# Nanobody mutations at the interface with a rhodanese-like protein

The target was a rhodanese-like domain-containing protein from Pseudomonadota.

Target sequence: MKRSITPSELAKRLETGGAPLILDVRRTEDAQADPSQVPGAEGRDPTEAEVWAAELPPDREVVIYCKHGRSISNTVLETLQARGVNACFIEGGLTAWNEAADDKPHVEKS

Starting nanobody, numbered sequentially along its chain: QVQLVESGGGLVQAGGSLRLSCAASGSPLSIYAVGWYRQAPGKQRELVAAIRLGWGNVYADSVKGRFTLSRDNAKNTVYLQMNSLKPEDTAVYYCNVKGRRDYWGQGTQVTVSS

Modelled complex:
């Protein structure tokens, strides 16, 4: 699996079946500030990645995302890959996913 | 495609209660985080509460302890129970999900009189 997947590529996968396991690995603060999630995603604390990675189905493709697709996604990806998990992150994170979904404001942010 | 319809708004006295519903068609709500937002006249739309996947519910500080989310997957509906309503809760309330597109309902007016 490539290191990253674009929002458009993931959206296409979700439409055609064979959806990956999608994990929201944002910091708690960011996930509280913007509660939106990629459809079917499950929240996972990125600081606990070593623990919950052991619980992942061994043969599932995994897509992770944080807010912007930067340091947290890279750190969690490395942890998953060290366990042999077939994983990648959403390019640009939740921010890019939300921008690709709509031309209008999604959430009021201060 | 997801279509969202809010209902349950109305006029209520301060201290009263309302239950808002966000009913969906076209896709099961069980795969979405569902957010409730409100917009008062002259104000920006603000997050009120959200029911999430794999994490606990989120509530704005101004509504904690007064508002409660619940989900009924069989009815494909999310509810916002609003208790101890105050005049400052007056707004149009919207539910929202994010999929390939940003889906919003048309909104339901809540008016709290003193």
């Amino acid at each position: 699996m490539k290191r990253s997947i674009t929002p458009s590529e993931l959206a296409k996968r979700l439409e055609t079946g064979g959806a990956p396991l999608i994990l929201d690995v944002r910091r708690t603060e960011d996930a509280q500030a913007d509660p939106s999630q990629v459809p079917g995603a499950e929240g996972r604390d990125p600081t606990e990645a070593e623990v919950w990675a052991a619980e992942l189905p061994p043969d599932r493709e995994v897509v992770i995302y944080c807010k912007h697709g930067r340091s947290i996604s890279n750190t969690v990806l490395e942890t998953l890959q060290a366990r042999g998990v077939n994983a990648c992150f959403i390019e640009g994170g939740l921010t890019a996913w939300n921008e690709a979904a709509d031309d209008k404001p999604h959430v009021e942010k201060s | 495609q997801v279509q969202l319809v809010e209902s349950g708004g109305g006029l209520v006295q301060a201290g009263g209660s309302l239950r808002l519903s966000c009913a969906a068609s076209g896709s099961p709500l069980s795969i979405y985080a569902v957010g409730w937002y409100r917009q008062a006249p002259g104000k920006q739309r603000e997050l009120v509460a959200a029911i999430r996947l794999g994490w606990g519910n989120v509530y704005a500080d101004s509504v904690k302890g007064r508002f409660t989310l619940s989900r009924d997957n069989a009815k494909n509906t999310v509810y916002l129970q609003m208790n101890s309503l105050k005049p400052e809760d007056t707004a149009v309330y919207y539910c929202n999900v994010k999929g390939r597109r940003d889906y919003w309902g048309q909104g339901t007016q809540v008016t709290v009189s003193s």

All structures and outcomes described here were predicted by computer rather than measured, and real binding may differ.

## CDR1 and the middle of CDR2

The first candidate carried Y32W+G54T. Binder Y32, in CDR1, had rested on target P39, while G54, in CDR2, had only grazed target G43. The candidate ranked far lower than the starting design, and no reliable pose emerged. Both mutations added bulk, but either could have been responsible.

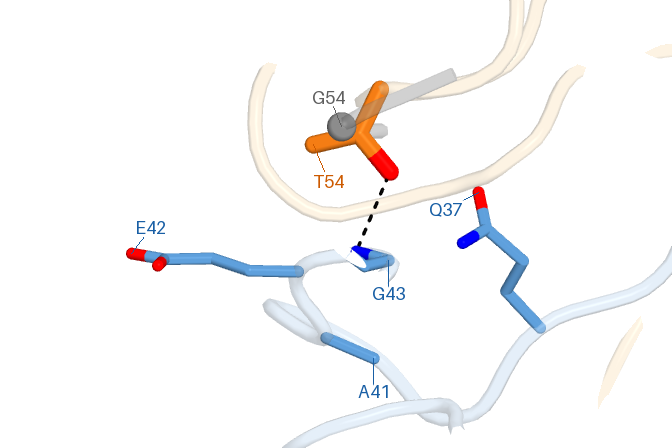
G54T is shown near target Q37, A41, E42 and G43, with the old side chain in gray, the new one in orange and target residues in blue. Dashes in these pictures mark polar contacts in a single prediction; the text follows the consensus of the predictions, so the two can differ.

Y32F+G54A made smaller changes at the same contacts with target P39 and G43, removing a hydroxyl from one residue and adding a methyl to the other. It too ranked far lower and could not be placed with confidence. Since phenylalanine keeps the aromatic ring, the loss of glycine was a plausible cause, although the pair did not isolate it.

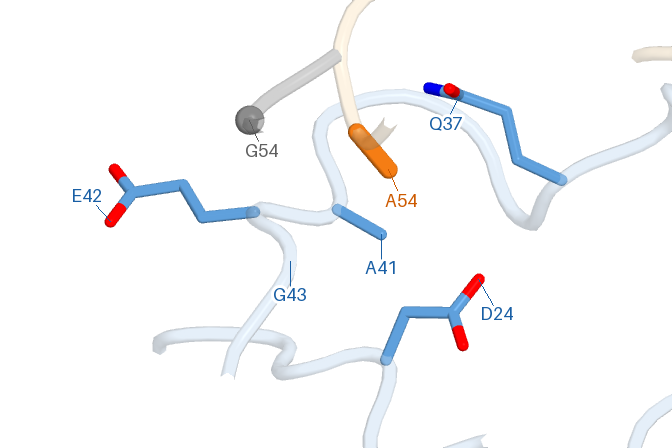
G54A is shown with target D24, Q37 and A41 through G43.

W55Y changed the CDR2 tryptophan that had lain against target D24, A31 and G43. The result ranked far below the starting design, with no dependable pose. The smaller ring may have filled this site poorly with the rest of the loop unchanged, but there were no new contacts from which to judge.

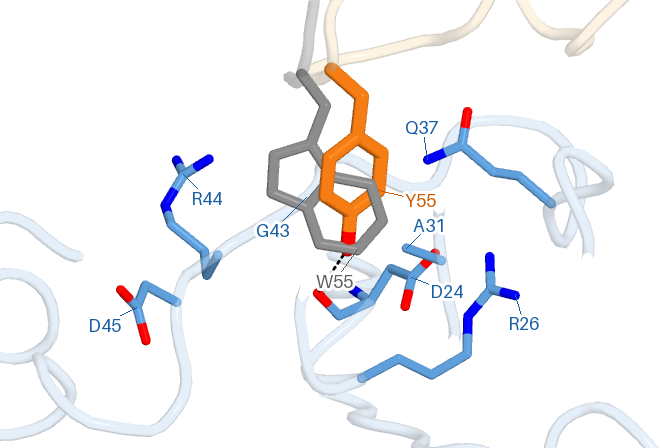
W55Y is shown among target residues including D24, R26, A31 and G43.

G54Y replaced only the glycine that skimmed target G43. Its rank was far lower, and its placement was again uncertain. This mutation was sufficient by itself to disrupt the predicted complex. Together with the threonine and alanine candidates, it suggested that position 54 either had no room for a side chain or needed a backbone conformation that glycine adopts most easily.

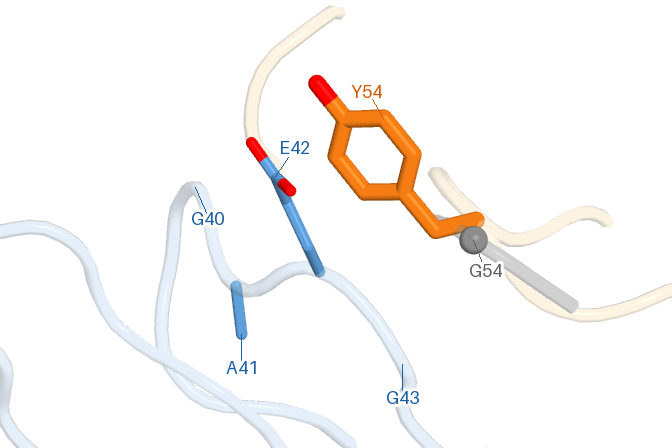
G54Y is shown beside target G40 through G43.

## CDR3 near target E15

R100H altered a CDR3 arginine that had leaned on target E15 and formed a salt bridge with it. The candidate ranked lower and gave no trustworthy pose, so the starting design remained the running best. Histidine is shorter and mostly uncharged, and it may have lacked the reach and flexibility to engage this part of the target.

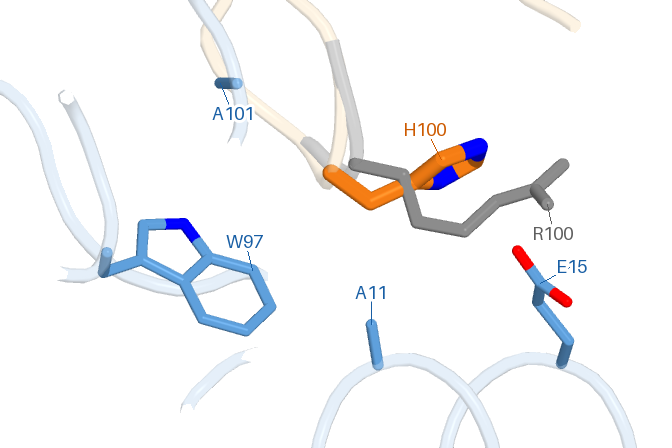
R100H is shown with target A11, E15, W97 and A101.

## The surface around target A31, P35 and Q37

P28T+R52M paired mutations in CDR1 and CDR2. Binder P28 had made no lasting target contact, whereas R52 had hydrogen-bonded to the backbone of target A31 and lain across P35. The ranking was about unchanged, and neither mutation was kept. The new threonine also made no steady contact, while M52 nestled against target A31, P35 and Q37. Binder W55 gained target T28 but lost D24, and binder A33 lost target S36. Nonpolar packing by methionine may have roughly offset the lost hydrogen bond.

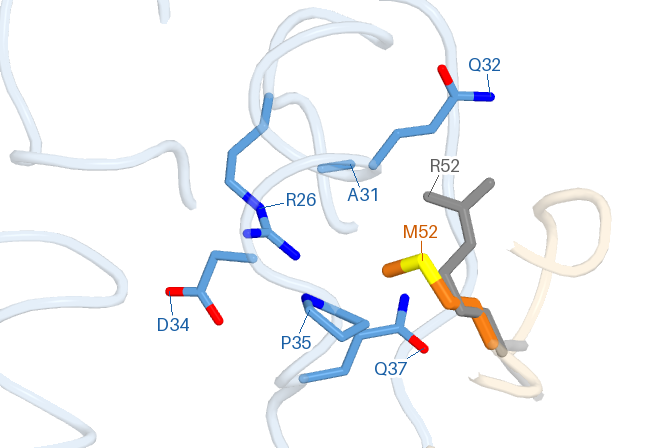
R52M is shown with target residues including A31, Q32, P35 and Q37.

R52M+W55Y changed the arginine at target A31 and P35 together with the tryptophan at target D24, A31 and G43. This pair ranked higher and became the running best. In a shifted pose, M52 again contacted target A31, P35 and Q37. Y55 hydrogen-bonded to the side chain of target D24 and to the backbones of D24 and R26, while packing against D24, T28, A31 and G43. Binder A33 lost its contact with target S36, as did binder L53 with target G40.

Neither mutation had helped in its earlier setting, so the gain appeared to depend on the combination. Replacing the charged arginine may have let the loop settle where the tyrosine hydroxyl could reach its polar partners.

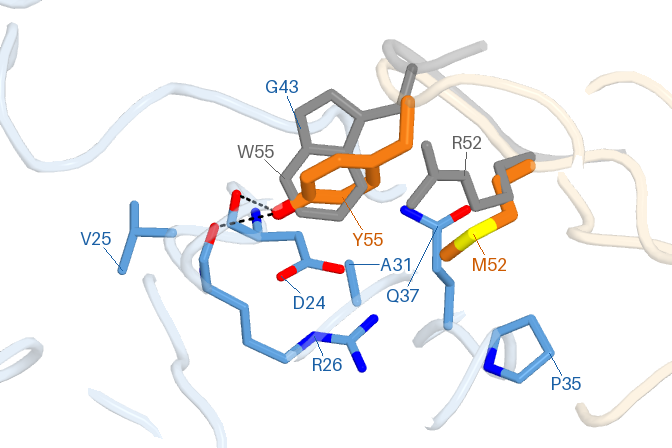
R52M+W55Y is shown with target residues including D24, R26, A31, P35, Q37 and G43.

I31P+A33V came next, both in CDR1. Binder I31 had shared a backbone hydrogen bond with target G40, and A33 had touched target Q37. The candidate ranked level with the running best and was not carried forward. P31 kept the bond to G40, and V33 reached target S36 as well as Q37. The pose moved, adding CDR2 contacts with target R26, Q32 and Q37, but separating binder A50 from target P35 and binder K98 from target N98. These gains and losses may have cancelled out.

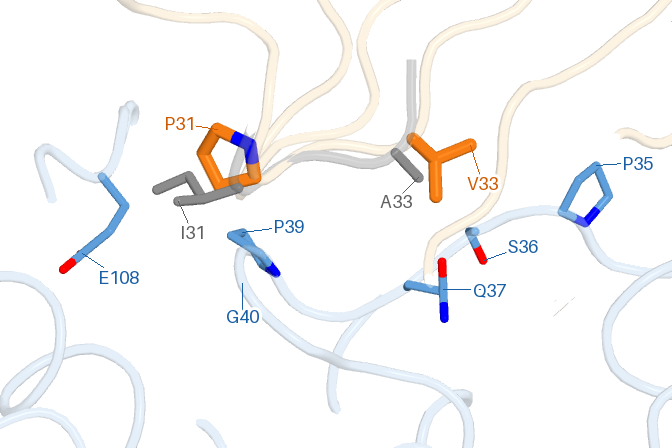
I31P+A33V is shown with target P35, S36, Q37, P39, G40 and E108.

L53I+V58E affected both sides of CDR2. Binder L53 had touched target A41 and used its backbone to hydrogen-bond with Q37 and G43, while V58 had rested on target Q32. The rank was essentially the same, leaving the running best in place. I53 preserved the backbone bonds and packed against target E42 instead of A41, and E58 added a hydrogen bond to target Q32. Smaller changes followed elsewhere, including the loss of binder Y55's contact with target T28. Position 53 probably tolerated the swap because its hydrogen bonds came from the main chain.

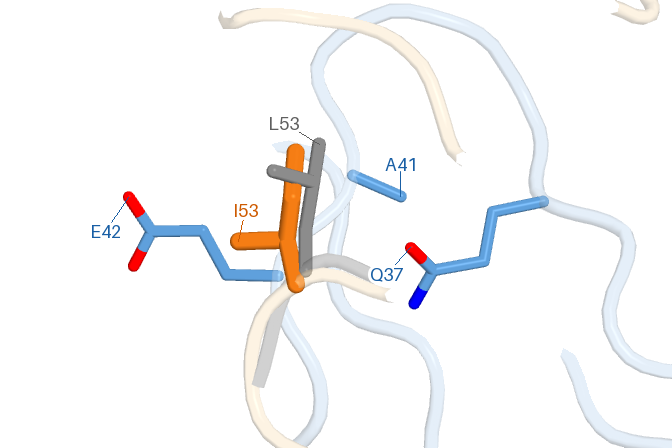
L53I is shown against target Q37, A41 and E42.

M52N+V58N placed asparagines where methionine had covered target A31, P35 and Q37 and valine had met target Q32. It ranked far lower, with no convincing pose. A short polar side chain would be expected to cover the alanine and proline less well than methionine or arginine, though V58N may also have contributed.

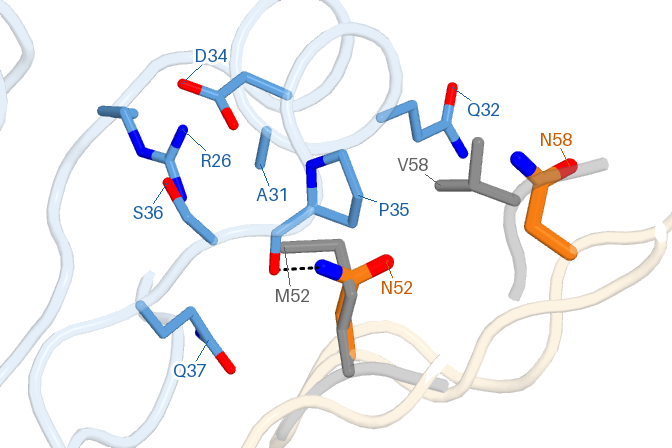
M52N+V58N is shown with target residues including A31, Q32, P35 and Q37.

## CDR3 and the contact with target Q32

In V58S+G99N, the valine on target Q32 became serine, and a CDR3 glycine that had scarcely reached target P39 and W97 became asparagine. The candidate ranked higher and took over as the running best. S58 stayed against target Q32, while N99 packed on target P39 and hydrogen-bonded to W97. As the pose shifted, binder I31 gained target P39, L53 regained target G40, and the backbone of K98 bonded to target S36. Binder K98 lost target N98, and R100 lost its salt bridge to target E15, which was evidently dispensable in this pose. A close approach of like charges, between binder D102 and target D102, also disappeared.

Asparagine plausibly helped by filling a gap with a side chain able to hydrogen-bond, but its effect could not be separated from that of V58S.

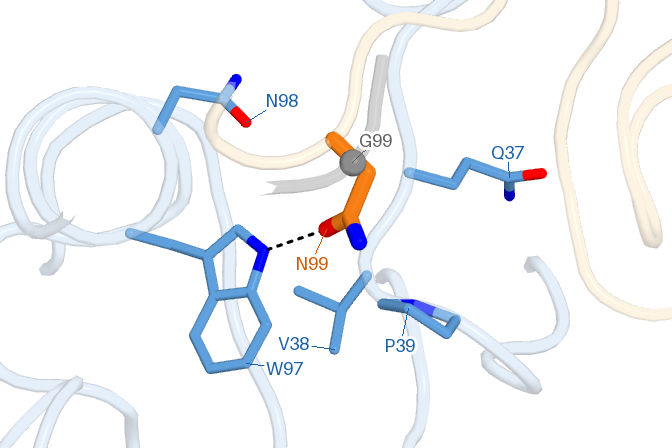
G99N is shown with target Q37, V38, P39, W97 and N98, with the old binder laid onto the new pose.

S58F put an aromatic ring in place of the serine beside target Q32. This ranked lower than the running best. F58 still contacted only that glutamine. The backbone bond from binder K98 to target S36 was lost, although R100 gained a bond to the backbone of target A100. The ring may have disturbed the fit without finding more surface to cover.

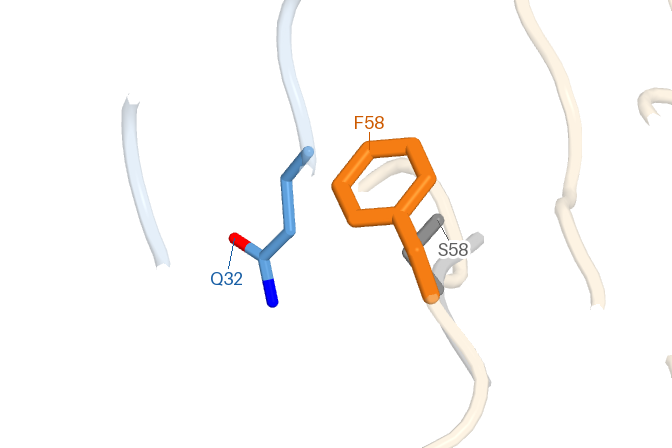
S58F is shown beside target Q32.

S58R substituted a long, positively charged residue at the same contact with target Q32. Its rank was far lower. R58 packed against the glutamine and hydrogen-bonded to its backbone, but binder I31, Y55 and K98 lost their respective interactions with target P39, T28 and S36. As with phenylalanine, a large side chain here seemed to cost contacts elsewhere.

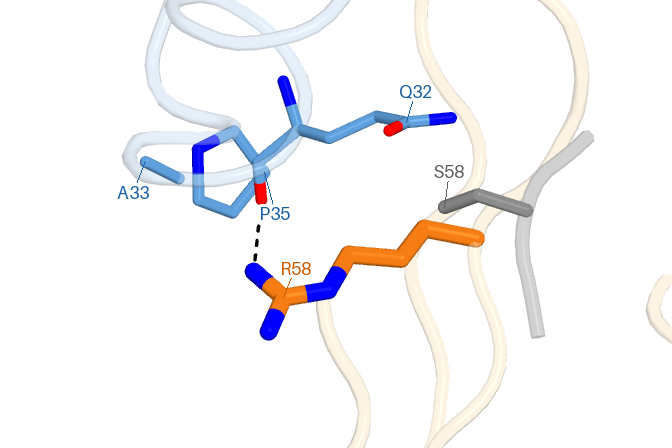
S58R is shown with target Q32, A33 and P35.

## The CDR2 turn and CDR1

Y55R replaced the tyrosine that had hydrogen-bonded to target D24 and R26 and packed against D24, T28, A31 and G43. The candidate ranked lower. R55 kept the bonds to the target backbone and formed a salt bridge with D24, but it brought positive charge near target R26 and no longer packed on D24 or T28. Binder I31, M52 and K98 also lost interactions with target P39, Q37 and S36, though K98 regained target N98. Repulsion and poorer packing probably outweighed the salt bridge.

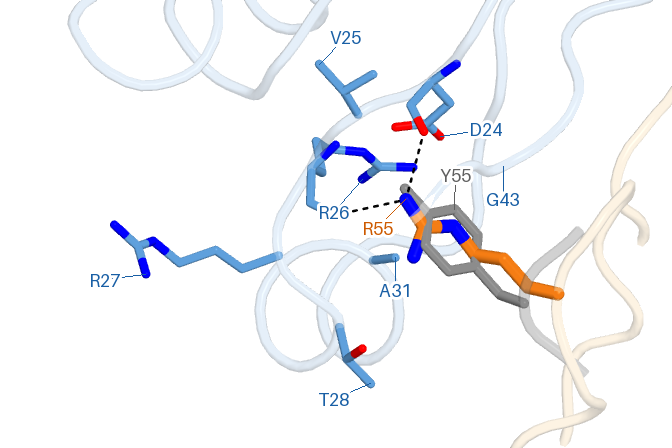
Y55R is shown with target D24 through T28, A31 and G43.

G56P changed a CDR2 glycine that had only brushed target Q32. It ranked higher and became the new running best. P56 packed against target T28, and its backbone hydrogen-bonded to target Q32. Proline probably supplied a small nonpolar surface and may also have stiffened the loop in a suitable shape.

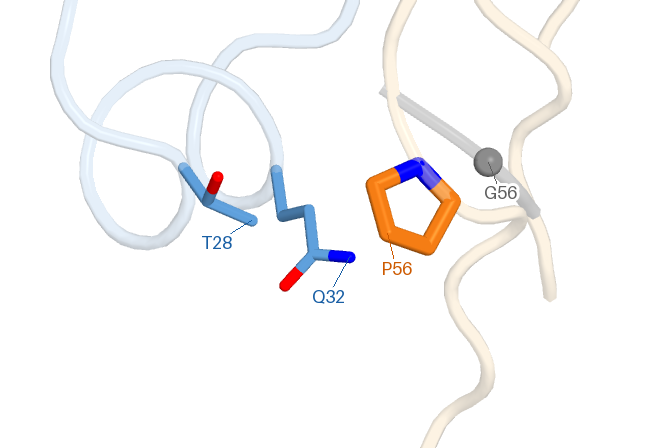
G56P is shown with target T28 and Q32.

Y32R+S58N altered the CDR1 tyrosine on target P39 and the serine on target Q32. The pair ranked far below the running best. N58 kept the glutamine contact, but binder R32 lay against target G40 instead of P39. Binder I31 lost both its packing on P39 and its backbone bond to G40, and L53 also lost G40. The losses clustered around CDR1, pointing toward removal of the aromatic ring, although S58N could not be ruled out.

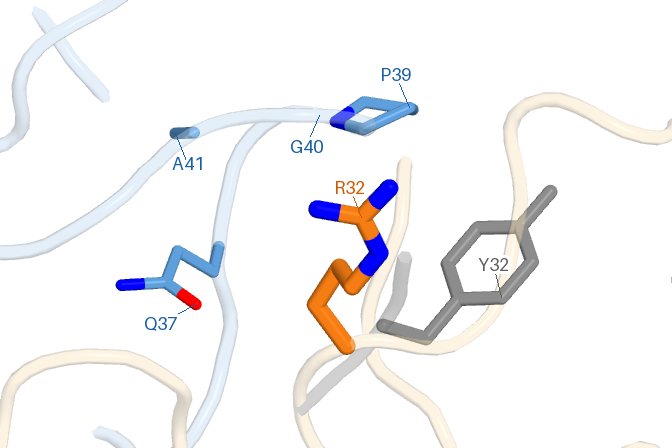
Y32R is shown with target Q37, P39, G40 and A41.

## What the predictions favored

The best design overall carried R52M+W55Y+G56P+V58S+G99N. It ranked far higher than the start and had a confidently predicted interface.

Final nanobody: QVQLVESGGGLVQAGGSLRLSCAASGSPLSIYAVGWYRQAPGKQRELVAAIMLGYPNSYADSVKGRFTLSRDNAKNTVYLQMNSLKPEDTAVYYCNVKNRRDYWGQGTQVTVSS

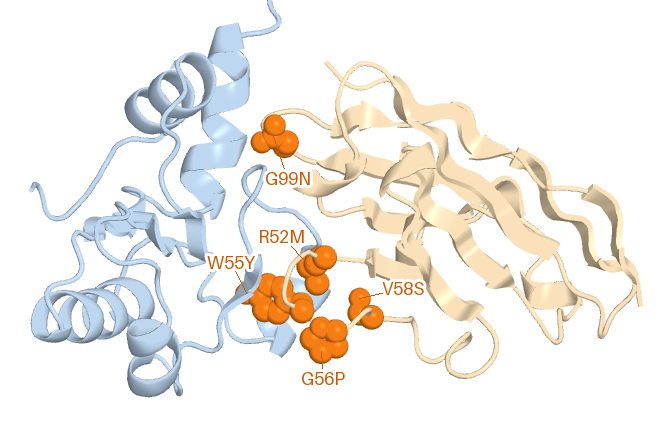
The final complex is shown with the target in pale blue, the binder in pale orange and the side chains that differ from the start as orange spheres.

CDR2 carried much of the modelled interface. The predictions favored methionine at binder position 52, over target A31 and P35, paired with a tyrosine at 55 that could hydrogen-bond to target D24 and R26. They favored glycine at 54, proline at 56 and a small residue such as serine at 58. Position 53 appeared to accept leucine or isoleucine, with its backbone bonded to target Q37 and G43.

Outside CDR2, the best design held target P39 with binder I31, Y32 and N99, and the asparagine also bonded to target W97. Framework L47 joined A50 on target P35, while R100 ended up against target W97 and A101. The predictions argued against any of the tested side chains at 54, W55Y without R52M, arginine at 55, phenylalanine or arginine at 58, and histidine at 100. Keeping an aromatic residue at 32 and avoiding a short polar one at 52 also looked prudent, though the evidence came only from paired mutations.